# Nanobody mutations against a TonB C-terminal domain-containing protein

The target is a TonB C-terminal domain-containing protein from Weeksellaceae.

Target sequence: MKKIYPLLFVFLGLFVSAQETPVKTDSIYTMVEENAEFPGGIIEFRKAITNGFDASKIRGSGSLSCEATFVIDREGKISDIQYTGNASLGKEIVRTLSTIKTRWRPAKINGEPVKFMFRFPITMNFQ

Starting nanobody, numbered sequentially: EVQLVESGGGVVQPGGSLRLSCVASRIDVRYFDMAWYRQTPGNQRDWLATILFLGFKSYADSVKGRFTVSRDNAKNTVYLQMNSLRPEDTALYYCRDELYQYWGQGTLVTVSS

All structures and binding effects here are computed predictions, not laboratory measurements.

## D33K

Is the D33K variant predicted to bind more strongly or more weakly than the starting design, our first reference?

Result: Far more weakly. Binder D33, in CDR1, forms a salt bridge with target R46, and the variant has no reliable pose. Lysine puts a positive charge opposite arginine, probably turning attraction into repulsion.

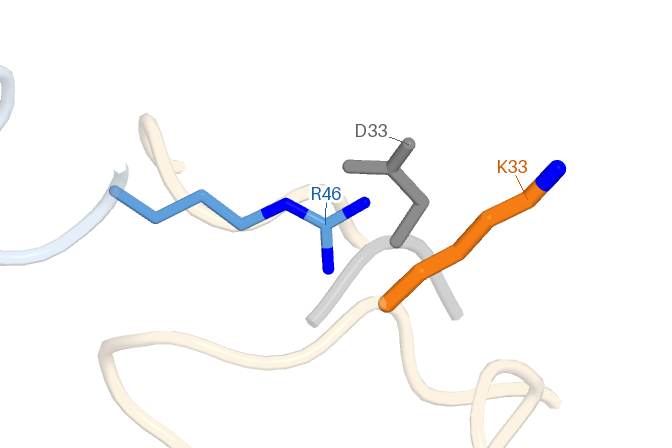
D33K beside target R46, with the old side chain gray, the new one orange and target residues blue. Here and below, any dashes link polar atoms that lie close in one sampled model; the discussion ignores those that don't recur across predictions.

## D33Y+F53E

Does D33Y+F53E sacrifice predicted binding strength?

Result: Yes, a great deal. The salt bridge loses its acid, and binder F53 in CDR2 loses the ring that rests against target R46, I49 and F120. No dependable pose emerges, and either mutation could be responsible.

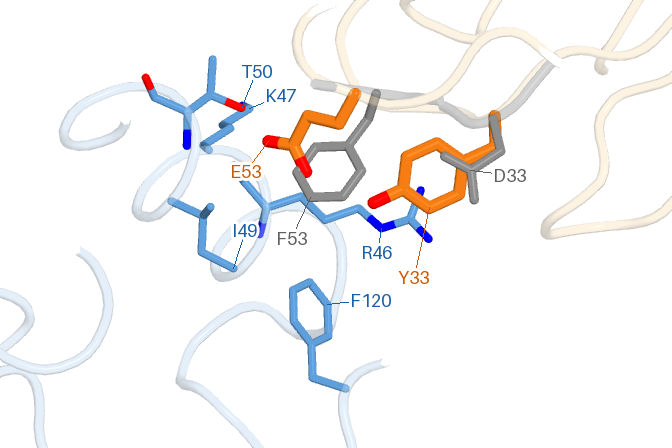
D33Y+F53E laid onto the earlier pose, near target R46, I49 and F120.

## D33Y+Y100L

How does D33Y+Y100L compare with the reference in predicted affinity?

Result: It falls far short, with no trustworthy pose. Binder Y100, in CDR3, only grazes target I43, so losing the charge that pairs with target R46 is the likelier cause, though the mutations are not separated.

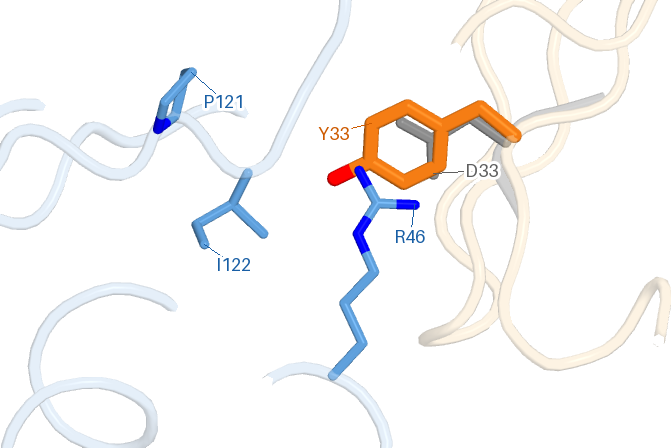
D33Y laid onto the earlier pose, near target R46, P121 and I122.

## F53Q+L54I

Would F53Q+L54I be expected to make binding worse or better?

Result: Much worse, and the pose becomes uncertain. Binder F53 and L54 together cover target R46, I49, T50, F53 and F120. Polar glutamine may suit this largely hydrophobic patch poorly, and isoleucine's branching may alter the fit.

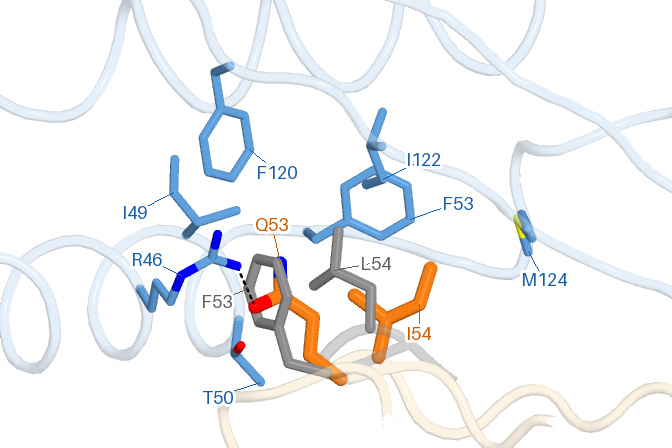
F53Q+L54I among target R46, I49, T50, F53 and F120.

## F32V+F53Y

Is this binder improved by F32V+F53Y?

Result: It appears not; predicted binding worsens. In CDR1, the smaller V32 only brushes target I43, where phenylalanine sits snugly. Binder Y53 keeps target R46 but loses I49 and F120, perhaps because its hydroxyl is awkward there. Binder L54 also loses target I49, while binder Y31 gains packing on target R46.

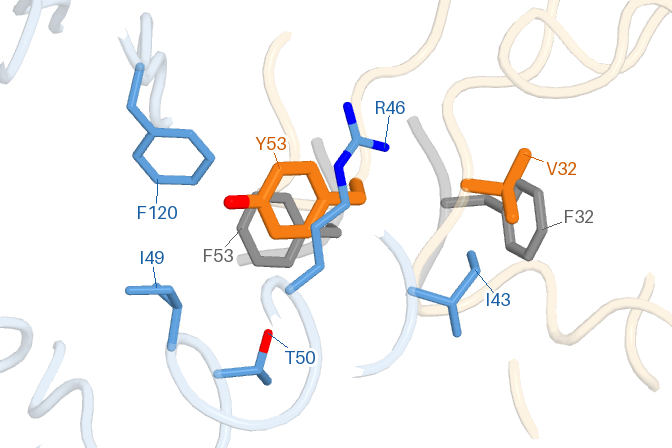
F32V+F53Y near target I43, R46, I49 and F120.

## F32H+F56L

Which better describes F32H+F56L in the predictions: a stronger binder than the reference, or a weaker one?

Result: A stronger binder, and it becomes the reference. Binder H32 keeps a ring against target I43. In CDR2, binder F56 lies against target F53, I58 and L89, whereas L56 makes no lasting contact. These contacts do not explain the gain.

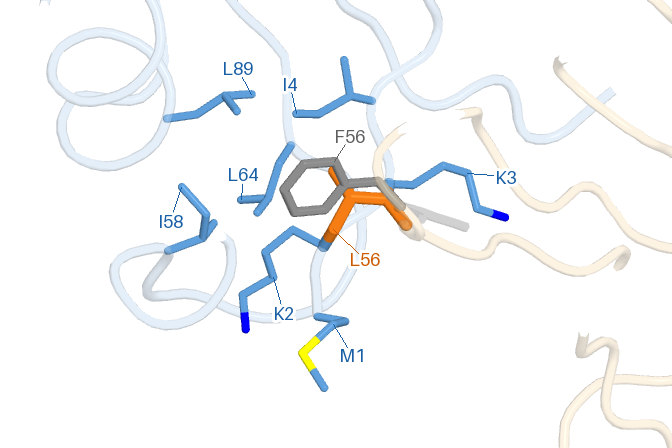
F56L near target I58, L64 and L89.

## D33V

Does D33V cost any predicted binding strength?

Result: Yes, the loss is large, and no reliable pose remains. Valine cannot form the salt bridge with target R46. Since it is uncharged, losing the acid seems damaging even without repulsion.

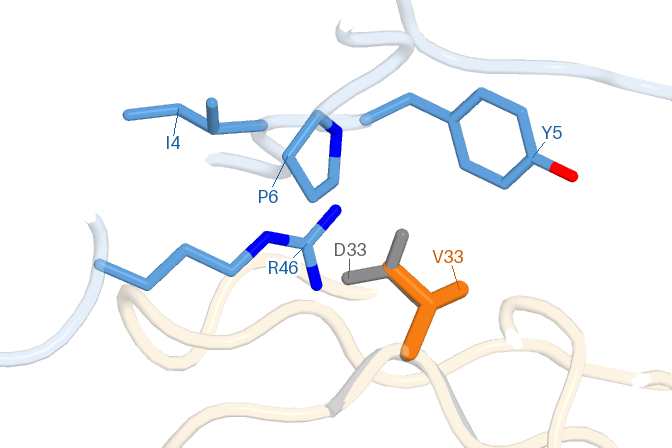
D33V laid onto the earlier pose, near target R46 and I4.

## Y31D

How does the computed affinity of Y31D compare with that of the reference?

Result: It falls well short, with no convincing pose. Binder Y31, in CDR1, hydrogen-bonds through its backbone to target R46 and lies across R46, K47 and T50. Despite the nearby positive charges, a short acid apparently cannot replace the ring's broad surface.

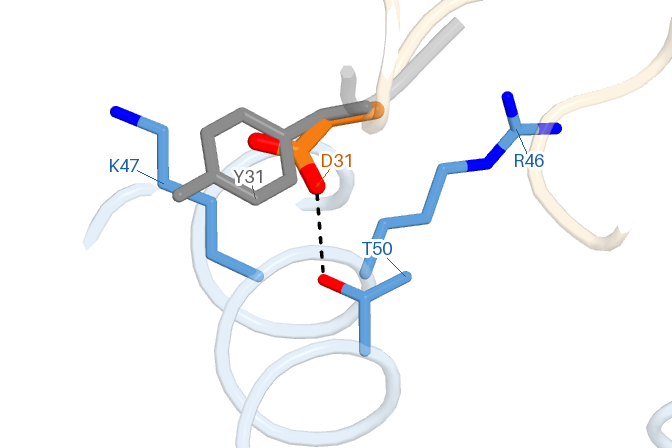
Y31D beside target R46, K47 and T50.

## L54T+Y59W

Hypothetically, would L54T+Y59W make binding worse or better?

Result: Far better in the predictions, making this the new reference. Binder T54 keeps leucine's contact with target F53 but gives up I49 and T50. Binder Y59, in CDR2, has no stable contact, whereas the larger W59 spreads over target N125, F126 and Q127 and forms a backbone hydrogen bond to N125.

The pose shifts: binder K57 pairs backbones with target N125, binder Y31 reaches target I43, and binder L56 meets target F53. The new grip on the target's last strand plausibly helps, although this variant cannot apportion credit.

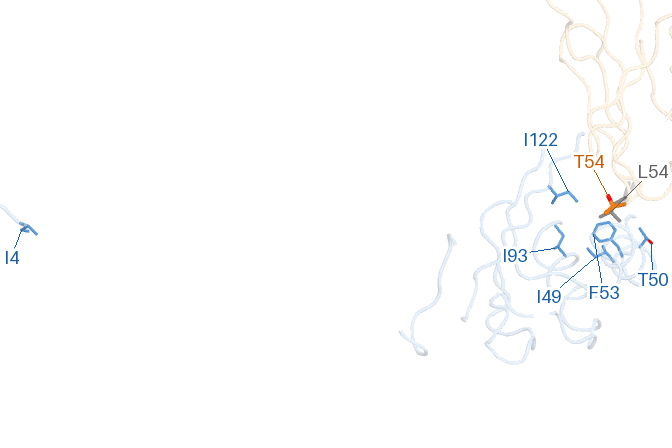
L54T near target I49, T50 and F53.

## D33R+T54V

Does D33R+T54V improve the binder?

Result: It appears not; predicted binding worsens sharply, and the pose is unresolved. Arginine replaces the acid facing target R46 with a like charge. Valine removes the hydroxyl of binder T54, which touches target F53, but its own effect is unknown.

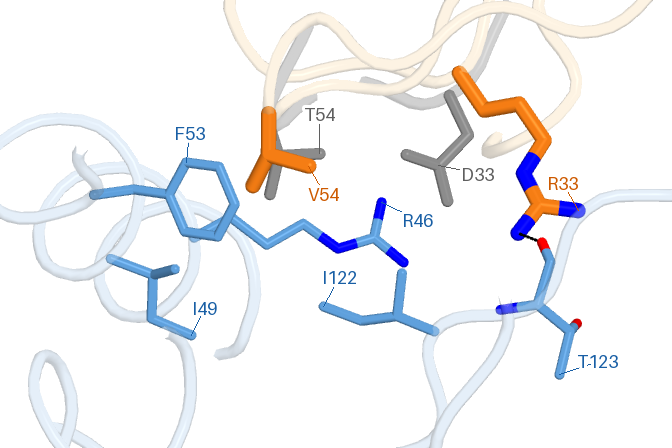
D33R+T54V near target R46, I49 and F53.

## K57I+W59Y

Is K57I+W59Y modelled as a stronger binder than the reference, or a weaker one?

Result: A much weaker one. Binder I57 loses the backbone pairing with target N125 and only skims target L64 and M124. Binder Y59 keeps none of tryptophan's contacts. Either mutation might loosen the hold on this strand.

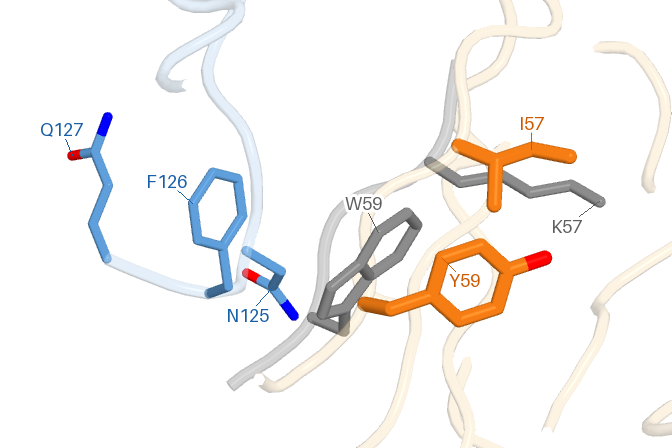
K57I+W59Y near target N125, F126 and Q127.

## W59Y

Does W59Y alone sacrifice predicted binding strength?

Result: Yes, heavily. Tyrosine loses both the packing on target N125, F126 and Q127 and the backbone hydrogen bond. This isolates binder position 59 and suggests that tryptophan's larger ring system holds the backbone in place.

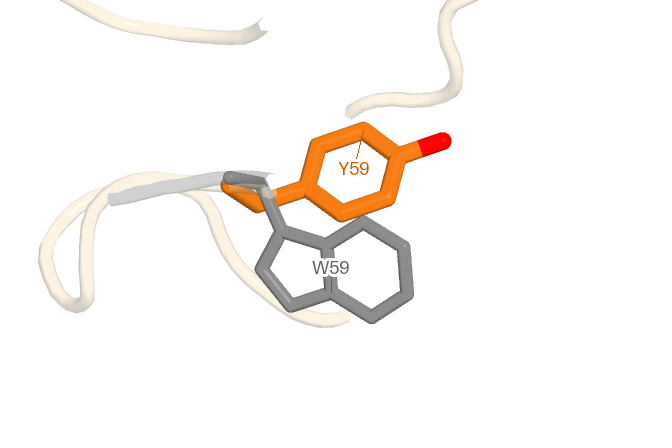
W59Y with the old binder laid onto the new pose and no target residue close enough to draw.

## F53E

How does F53E measure up to the reference in expected affinity?

Result: It falls far below, without a credible pose. Binder F53 nestles among target R46, I49, T50 and F120. Glutamate could in principle pair with the arginine, but burying a charge beside the hydrophobic residues probably costs more.

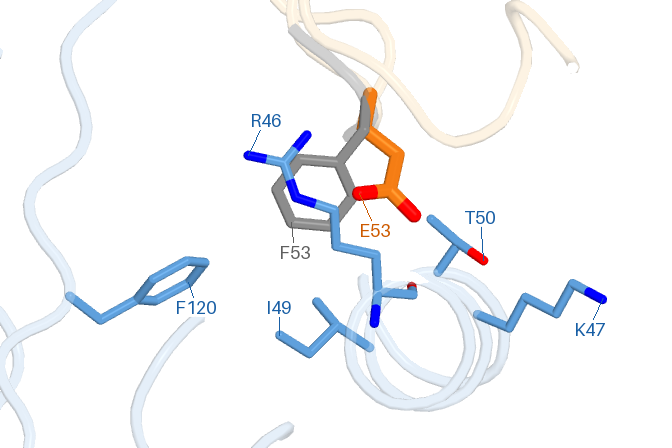
F53E laid onto the earlier pose, near target R46, I49, T50 and F120.

## S58K

Would S58K make predicted binding worse or better?

Result: Better, and this variant becomes the reference. Binder S58, in CDR2, rests against target M124. Lysine keeps that contact and adds a hydrogen bond to target T123, probably thanks to its longer reach and polar tip.

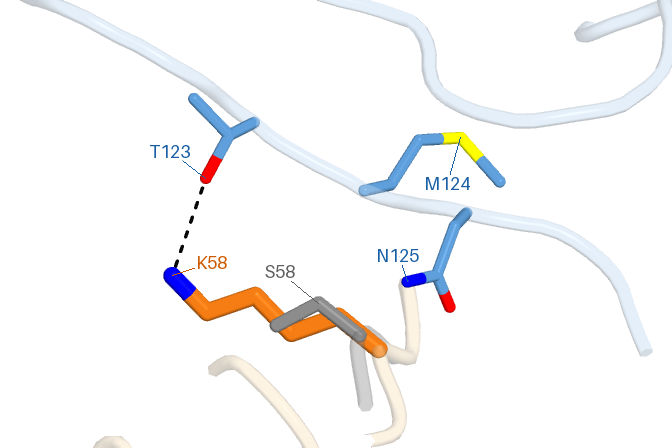
S58K beside target T123, M124 and N125.

## L52D

Is this binder improved by L52D?

Result: It appears not; predicted binding is about the same, so the reference stays. At binder position 52 in CDR2, leucine and aspartate both just graze target T123, which may explain why a charge is tolerated. Binder W59 loses its packing on target F126 without evident cost.

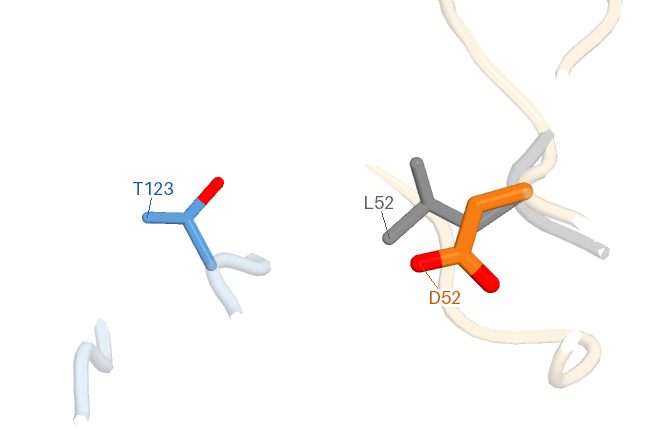
L52D beside target T123.

## L52D+W59Y

Should L52D+W59Y be expected to bind more strongly than the reference, or more weakly?

Result: Far more weakly. Neither new residue holds a target contact, and the pose shifts. Binder T54 and G55 find new contacts at target I122, T123 and N125, but binder Y31 loses packing on target R46, and binder F53 leaves target I49 and T50. Since L52D alone is neutral, losing tryptophan is the likely cause.

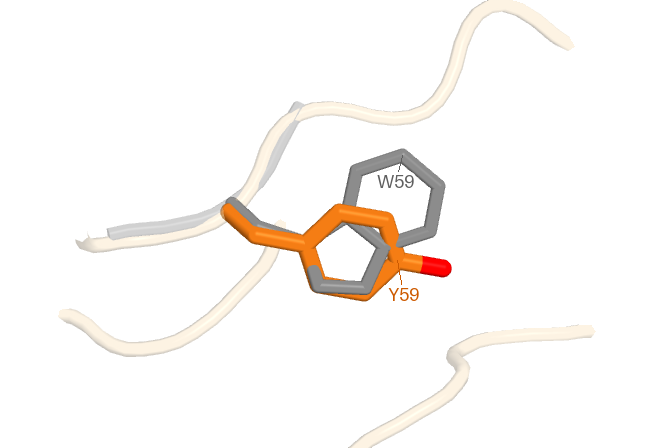
W59Y with the old binder laid onto the new pose and no target residue within drawing range.

## W59Y with K58 present

Does W59Y sacrifice predicted binding strength when the binder carries K58?

Result: Yes, severely. Tyrosine again lets go of target N125, F126 and Q127. Binder K58 also loses its packing on target M124, and binder F53 loses target T50, suggesting that tryptophan steadies the wider loop.

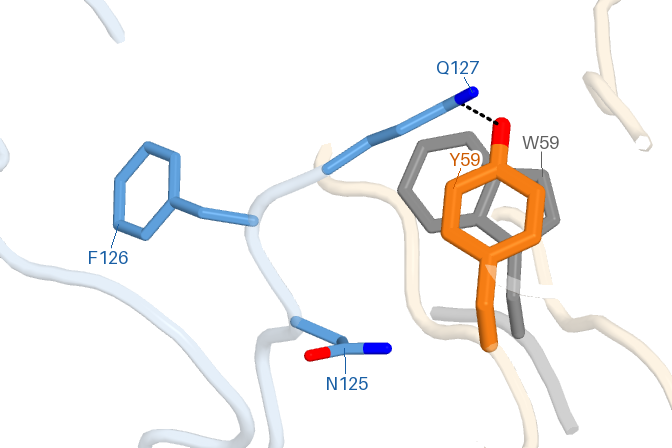
W59Y near target N125, F126 and Q127.

## What this target wants from a binder

The best design carries F32H+L54T+F56L+S58K+Y59W. It is predicted to bind far better than the starting nanobody, with a confidently modelled interface.

Final sequence: EVQLVESGGGVVQPGGSLRLSCVASRIDVRYHDMAWYRQTPGNQRDWLATILFTGLKKWADSVKGRFTVSRDNAKNTVYLQMNSLRPEDTALYYCRDELYQYWGQGTLVTVSS

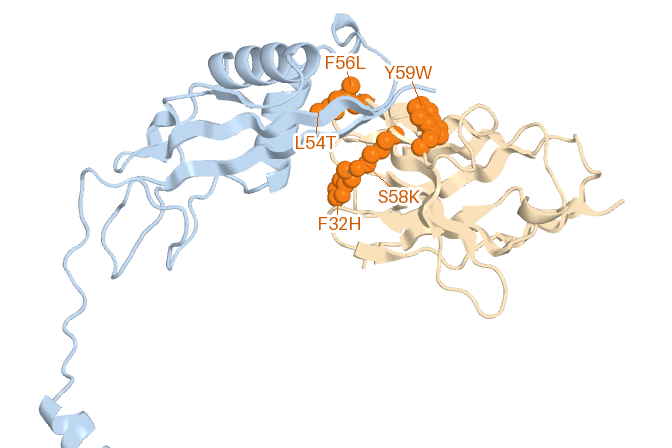
The final complex, with the target pale blue, the binder pale orange and the mutated side chains as orange spheres.

Along the target helix bearing R46, the predictions favor an acid at binder position 33 for the salt bridge, tyrosine at 31 to lie across the helix, and phenylalanine at 53 to reach target I49 and F120. At the target's last strand and tail, they favor tryptophan at binder position 59 and lysine at 58, with the backbone of binder K57 paired to target N125.

Binder H32, T54 and L56 arrive only in paired mutations, so their individual worth is uncertain, while position 52 tolerates either leucine or aspartate. The predictions argue against removing or reversing the charge at binder position 33, replacing the rings at 31 or 53 with acids, and shrinking tryptophan at 59 to tyrosine.